A tryptophan on a loop marks the binding site of the target, a bacterial lectin. The binder is a 64-residue miniprotein with an N-terminal loop and three helices. All structures and binding effects here are predicted by computation, not measured.

Target sequence: MALTVIRTARPSPAWQESYVRVKKGQRLVIDGEGAWSPDLQNRTGWCGADGLPKTPGSNDYLLPGTNIGALIAKIGNTVFAVGSRYDNPAPDDGVIFLAMNESPHNNNQAGSLLAQIIIFDDK

Starting binder: DFDYVFTENTPESPKAARDSVLRRAFEQIQEYYDEGDYESLLDAIDALAKSPSFRRLLREALGV

In silico complex, binder last:
């Protein structure tokens, strides 16, 4: 059995509550669709949910080492990369929060993504 | 069915969410045009046109 919900994800480093709760180990699928932009200074600043290719965020970013502009999630105390598709067991218990991998000190973000969240009960 | 999902009210329907994504993209394009930021305008149009997932969202909204 699976629950499917649709959410918008704003291009913001502020954690956005999805109002969807998961238990650690449940199969969790998150798809990110559309395009958004973390920074308008670069002609290639618009990207999909995988973020800007080969452009890892520094320690000032929500998830260092993951591409700038990537769709990321937080559950409980665990932050992880989603990209265009995450399909793994939920790494923690709690409400799913979404964000862009971005520095809280940056501006000029644009657009939004559609996030599809699917939670399975493997029983 | 499984009742461990705690979303009693989604903030928006699937249709509303899709329309919001599309509207925000088009509003940003309009803003670039109005501000004369044509480099960002062209980048946005190129990225959106090349995005299979954005194109799918648009087709769904248009019913085509």

Mutations are always in the binder. Each variant is made from, and compared with, the baseline, the best design so far.

## Variant 1

Glu12 to Asp shortens a side chain hydrogen-bonded to target Thr8, and Leu48 to Pro replaces one resting on target Trp46. One would expect this variant to bind more weakly than the baseline. No reliable pose emerges. Proline may disrupt helix 2, though neither mutation is tested alone.

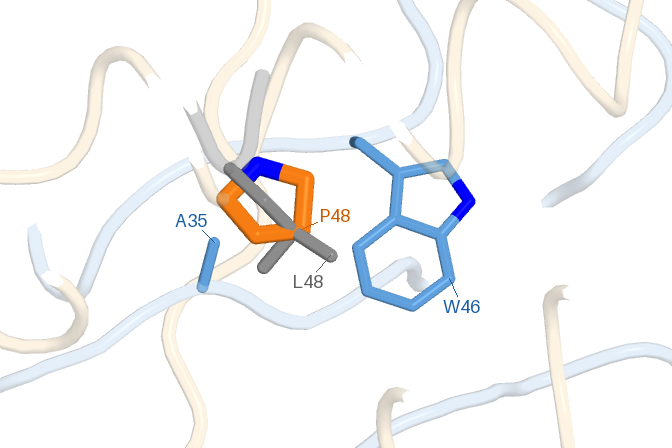
Leu48 to Pro overlaid on the earlier pose, with the old side chain gray, the new one orange, and target Ala35 and Trp46 blue. Dashes in these pictures mark polar contacts in a single prediction; the discussion ignores those that don't recur across predictions.

## Variant 2

Tyr4 to Phe alters a loop residue with no steady contact, while Asp43 to Ser alters one that meets target Thr44 and hydrogen-bonds to the Trp46 backbone. The binder is now predicted to bind less readily. Its placement is uncertain; serine may be too short for that bond.

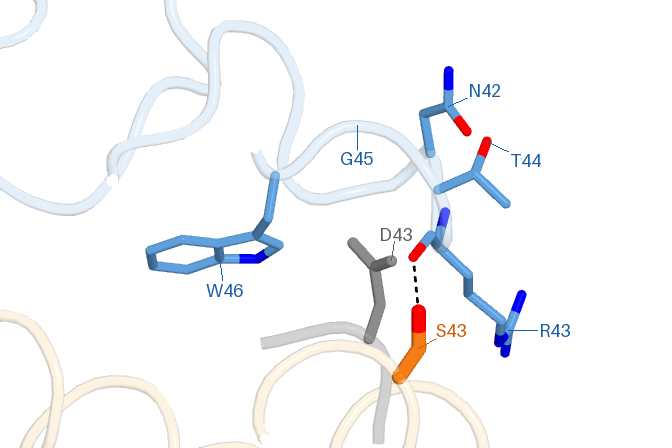
Asp43 to Ser, with target Thr44 and Trp46.

## Variant 3

Thr10 to Asp changes a loop residue grazing target Arg7, and Asp43 to Gln changes the helix 2 partner of target Thr44 and Trp46. Predicted binding is tentatively reduced. No clear pose results. Both Asp43 replacements lose a carboxylate, which may matter, but each has a companion mutation.

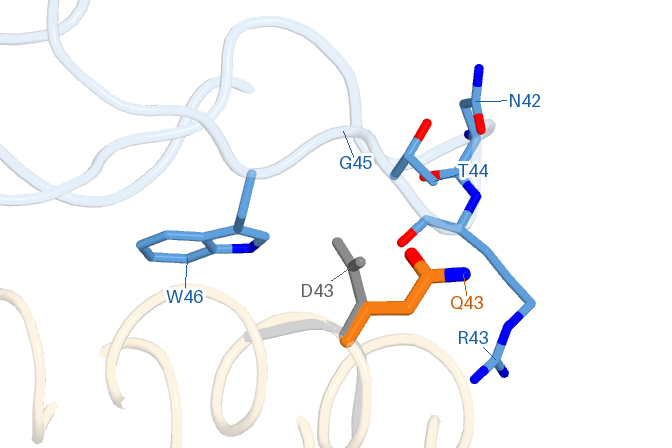
Asp43 to Gln overlaid near target Thr44 and Trp46.

## Variant 4

Tyr32 to Met and Ala44 to Gly change two helical residues lying against target Trp46; the tyrosine also hydrogen-bonds to it and touches target Leu40. With both, the modelled binder appears to bind less tightly. Its position is unresolved. Losing the tyrosine's ring and hydroxyl, or loosening helix 2 with glycine, could be responsible.

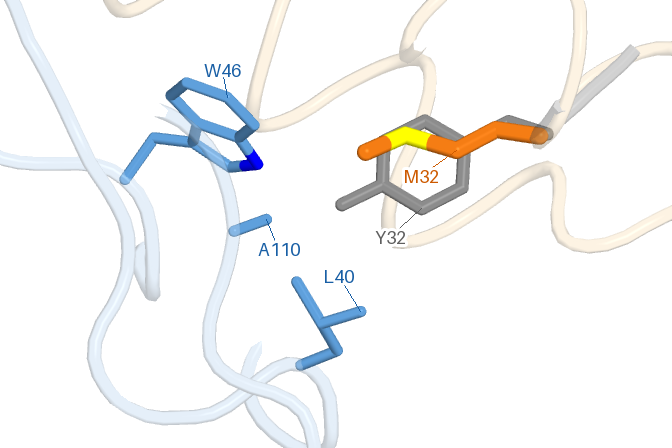
Tyr32 to Met overlaid near target Leu40 and Trp46.

## Variant 5

Asp1 to Val and Arg18 to Trp replace residues that only brush target Met1 and Leu114, respectively. The pair weakens predicted binding. Two charges give way to hydrophobic groups, but there are no dependable contacts to explain the result.

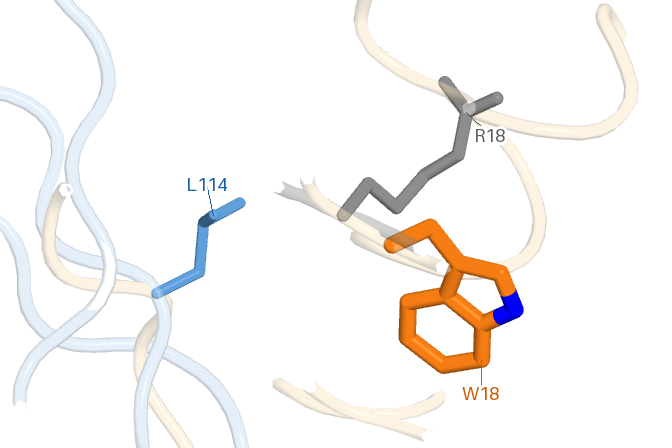
Arg18 to Trp overlaid near target Leu114.

## Variant 6

Ala17 to Gly removes a helix 1 methyl group lightly touching target Ile6, Arg7, Thr8 and Leu114. One would expect weaker binding than the baseline's. The variant finds no convincing pose, perhaps because glycine makes the helix more flexible where it approaches the target strand.

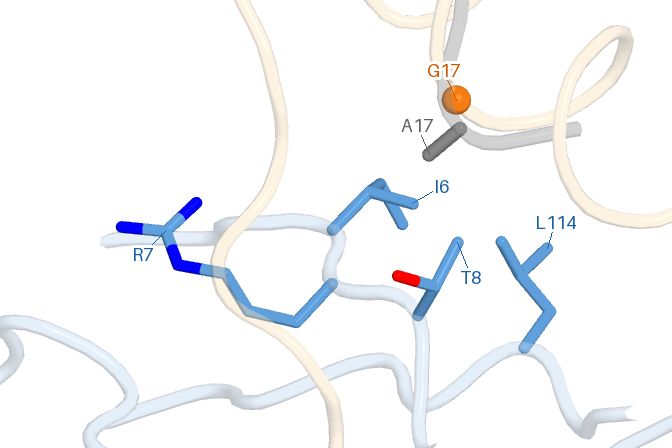
Ala17 to Gly overlaid near target Ile6, Arg7, Thr8 and Leu114.

## Variant 7

Tyr4 to Glu puts a charge at a loop position with no consistent target partner. The binder is now expected to bind less readily. Its pose is uncertain, and the contacts do not explain the loss.

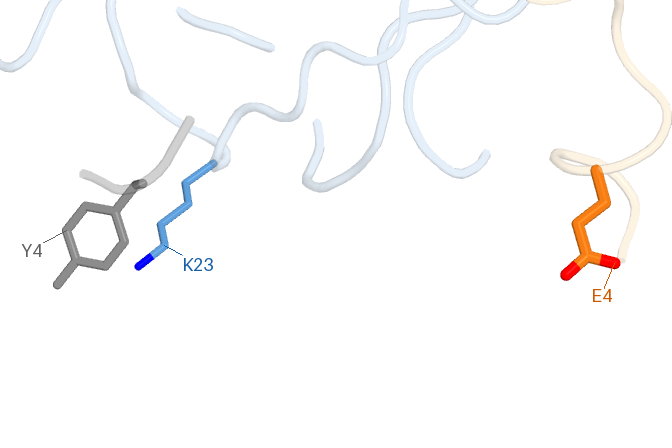
Tyr4 to Glu overlaid near target Lys23.

## Variant 8

Phe2 to Tyr changes a loop residue lacking stable contacts, and Thr7 to Ile changes one skimming target Tyr19. Computed binding afterward is tentatively lower. With no trustworthy pose, the cause stays open.

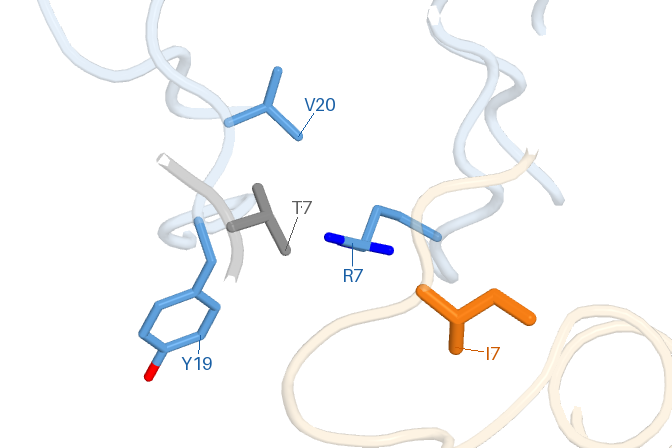
Thr7 to Ile overlaid near target Arg7, Tyr19 and Val20.

## Variant 9

Tyr4 to Glu, at the unengaged loop position, joins Leu57 to His, where helix 3 leans on target Glu33 and Leu114. With these, the modelled binder appears to hold less tightly. No pose is well defined. Glu4 is unfavorable alone, so the histidine's share is unknown.

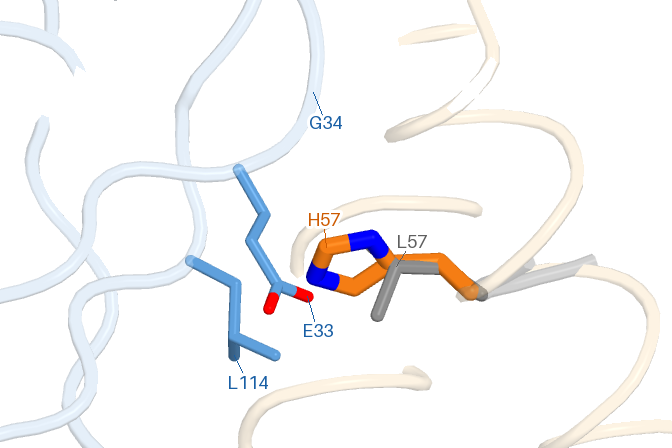
Leu57 to His overlaid near target Glu33 and Leu114.

## Variant 10

Glu12 to His replaces the helix 1 residue hydrogen-bonded to target Thr8. The mutation weakens predicted binding, and the starting design remains the baseline. Placement is again unreliable. Glutamate's reach and charge together may suit this spot, as neither histidine nor the earlier aspartate offers both.

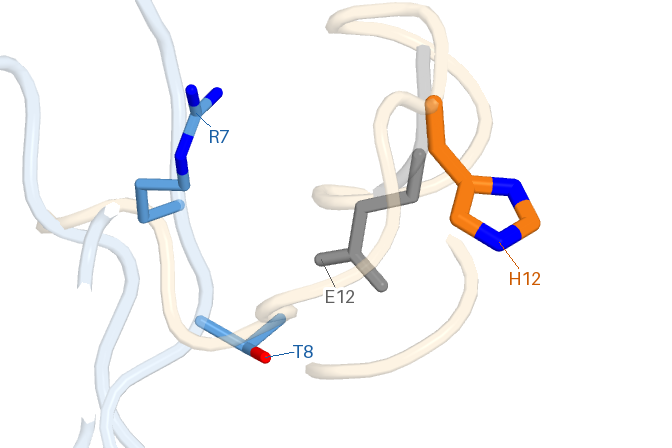
Glu12 to His overlaid near target Arg7 and Thr8.

## Variant 11

Glu8 to Asp shortens a loop side chain with no lasting target contact. One would expect this variant to bind more tightly, and it becomes the baseline. Asp8 forms a salt bridge with target Arg10 and the pose shifts: binder Leu48 gains target Ala35, while binder Pro11 leaves target Arg7. The charge pair plausibly anchors the loop.

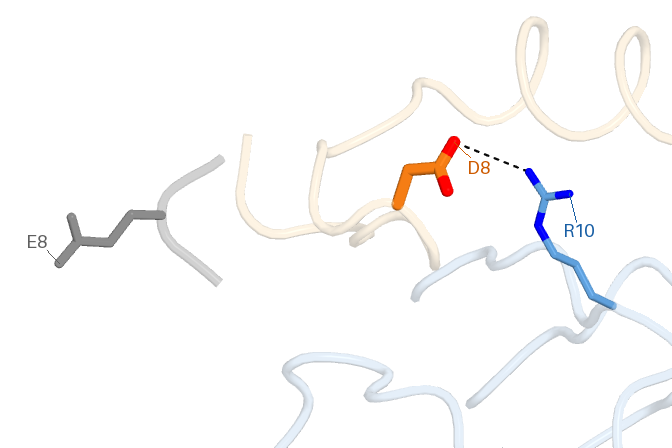
Glu8 to Asp beside target Arg10, with the old binder overlaid on the new pose.

## Variant 12

Tyr4 to Phe removes a hydroxyl with no steady partner, and Arg24 to Asn shortens a helix 1 residue grazing target Gly111 and Ser112. The binder is now predicted to bind more readily, and both mutations carry forward. In a shifted pose, Asn24 hydrogen-bonds to target Ser112, against which binder Val21 also settles. Phe4 stays unengaged, so the compact amide seems the likelier contributor, though it is not isolated.

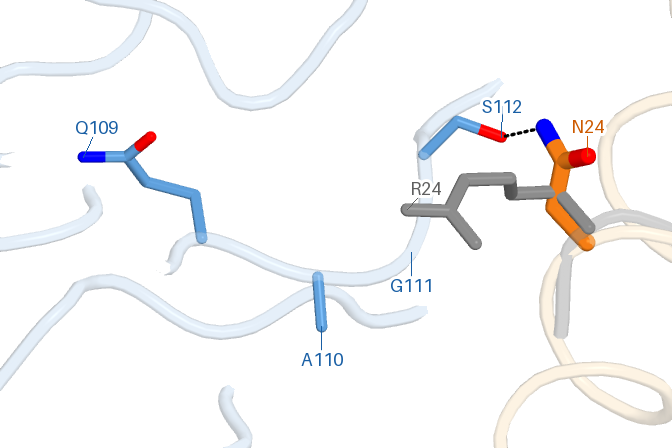
Arg24 to Asn, with target Gly111 and Ser112.

## Variant 13

Phe4 to Tyr restores the hydroxyl on a still unengaged ring, and Pro14 to Arg replaces a helix 1 residue resting on target Ile6. Predicted binding is tentatively improved, giving a new baseline. The pose moves again: Arg14 forms a salt bridge with target Glu33 and meets target Leu114, while binder Tyr4 and Asn9 reach target Tyr19 and Thr4, respectively. Charge pairing and loop packing may both help.

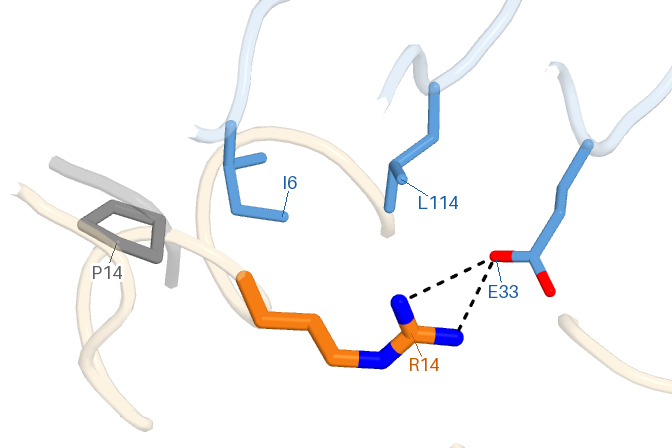
Pro14 to Arg, with target Ile6, Glu33 and Leu114.

## Variant 14

This variant combines Thr7 to Tyr, Asp8 to Leu, Ser20 to Gln and Ala47 to Phe. Thr7 brushes target Leu3 and Val5, Ser20 brushes target Thr8 and Ser112, and Ala47 sits on target Trp46. Asp8 by now touches target Val5, hydrogen-bonds to the Ile6 backbone and pairs with Arg7. With all four, the modelled binder appears to bind more tightly and becomes the baseline.

Phe47 spreads over target Ala35, Trp46, Cys47 and Gly48, and Gln20 meets target Thr8. Leu8 makes only glancing contacts, but Tyr7 bonds backbone to backbone with target Ile6. Binder Phe6 also gains that isoleucine, and binder Tyr4 engages target Arg7 and Arg10. Binder Ala25 and Leu48 lose target Trp46, and binder Arg14 loses target Leu114. Broader aromatic packing and strand-like pairing probably outweigh these losses, though no single mutation can be credited.

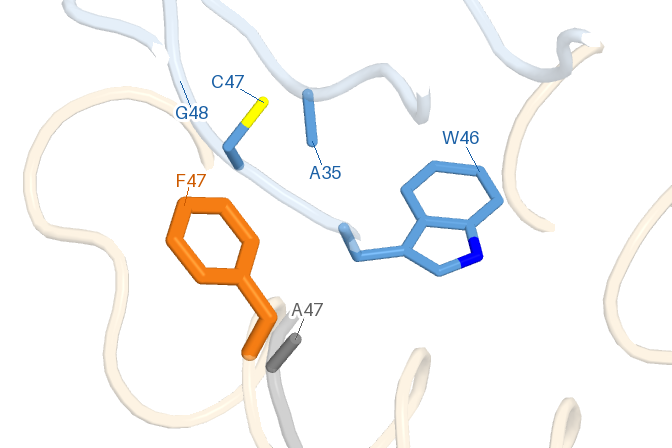
Ala47 to Phe, with target Ala35, Trp46, Cys47 and Gly48.

## Variant 15

The mutations are Phe6 to Gln, Tyr7 to Ser, Ala44 to Tyr and Ser51 to Tyr. Phe6 nestles in a patch including target Val5, Leu98 and Ile117, and Tyr7 pairs with the target Ile6 backbone. Ala44 touches target Trp46, and Ser51 skims target Gly34. The set greatly weakens predicted binding and is dropped.

The pose shifts, Gln6 and Ser7 disengage, and binder Tyr4 and Asn9 lose their backbone bonds to the target. Tyr44 meets target Trp46 and Tyr51 meets target Gly48, apparently too little to offset the loop's release.

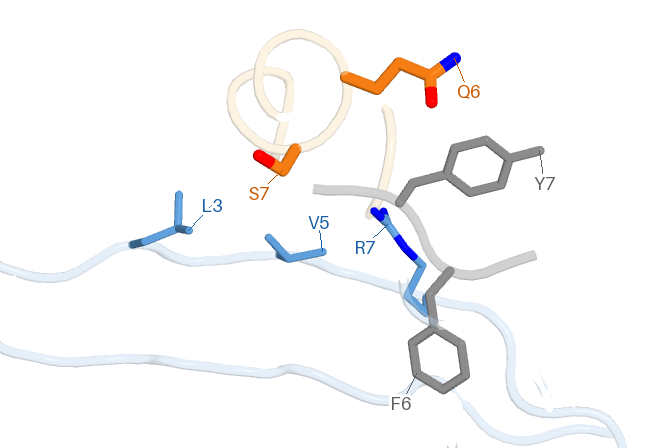
Phe6 to Gln and Tyr7 to Ser near target Leu3, Val5 and Arg7, with the old binder overlaid on the new pose.

## Variant 16

Val21 to Ile enlarges a residue seated on target Ser112, Leu113 and Leu114, and Ser53 to Glu replaces one hydrogen-bonded to the target Gly34 backbone. One would expect far weaker binding, so the baseline stands.

Ile21 keeps the same partners, but Glu53 loses the bond and only grazes target Glu33 and Gly34. Binder Ala17 loses target Arg7 and Thr8, and binder Phe6 loses target Leu98. Repulsion between the glutamates, crowding by isoleucine, or both may be at work.

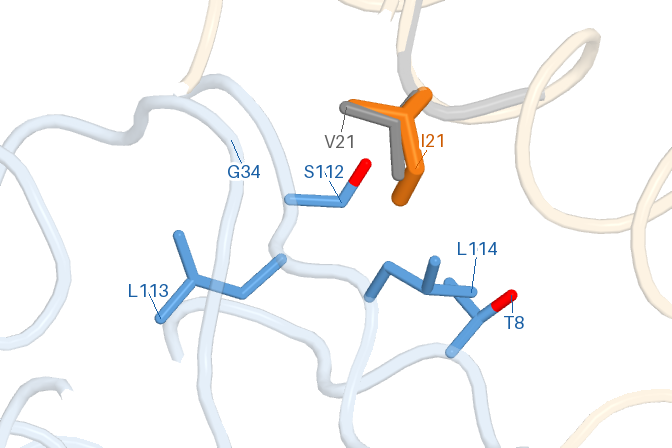
Val21 to Ile, with target Ser112, Leu113 and Leu114.

## Variant 17

Asn24 to His and Ser53 to Gln change the hydrogen-bond partners of target Ser112 and Gly34, respectively. Ala44 to Leu changes a contact with target Trp46, and Leu57 to Asn one with target Glu33 and Leu114. The binder is now predicted to bind far less readily, and none is kept.

His24 and Leu44 retain their partners, and Gln53 bonds to the target Gly32 backbone. Asn57 loses the leucine's packing, binder Arg14 loses its salt bridge, and binder Tyr32 its hydrogen bond. Disruption around target Glu33 may be the main cost, despite new salt bridges to target Arg43.

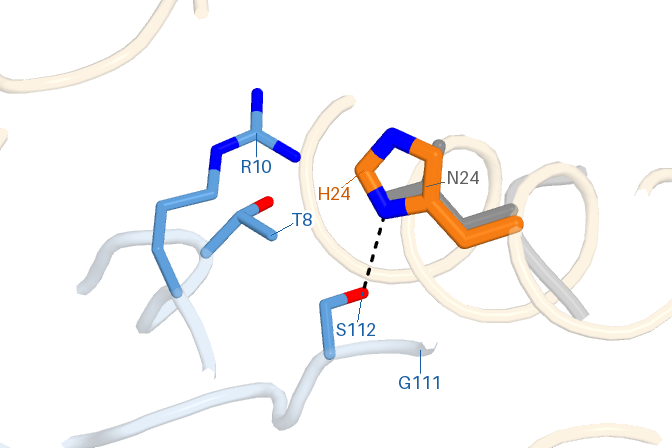
Asn24 to His, with target Gly111 and Ser112.

## What the target wants

Variant 14 is the best overall, with predicted binding far better than the start's.

Final binder: DFDYVFYLNTPESRKAARDQVLRNAFEQIQEYYDEGDYESLLDAIDFLAKSPSFRRLLREALGV

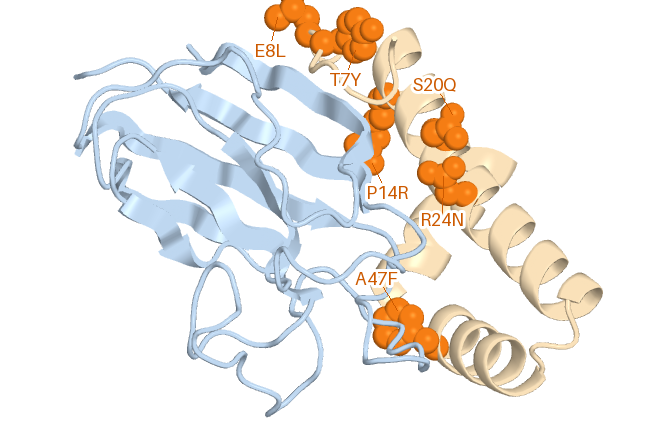
The final complex, with the target pale blue, the binder pale orange and side chains that differ from the start as orange spheres.

The predictions favor surrounding target Trp46 with the binder's aromatic Tyr32 and Phe47, small Ala44 and hydrogen-bonding Asp43. They also favor a binder loop paired along the target strand from Thr4 to Arg7, with aromatic Tyr4 and Phe6 packed beside it.

On binder helix 1, the preferred set is Glu12, positive Arg14 facing target Glu33, compact Ala17 and Val21 against target Leu114, and polar Asn24 bonding to target Ser112. On helix 3, small Ser53 suits the target Gly34 backbone, while positive Arg56 and hydrophobic Leu57 flank target Glu33.

Single mutations argue against Glu4, His12 and Gly17 in the binder. Less directly, combined mutations argue against proline or glycine in helix 2, polar replacements for binder Phe6 or Leu57, and an acidic side chain beside target Glu33.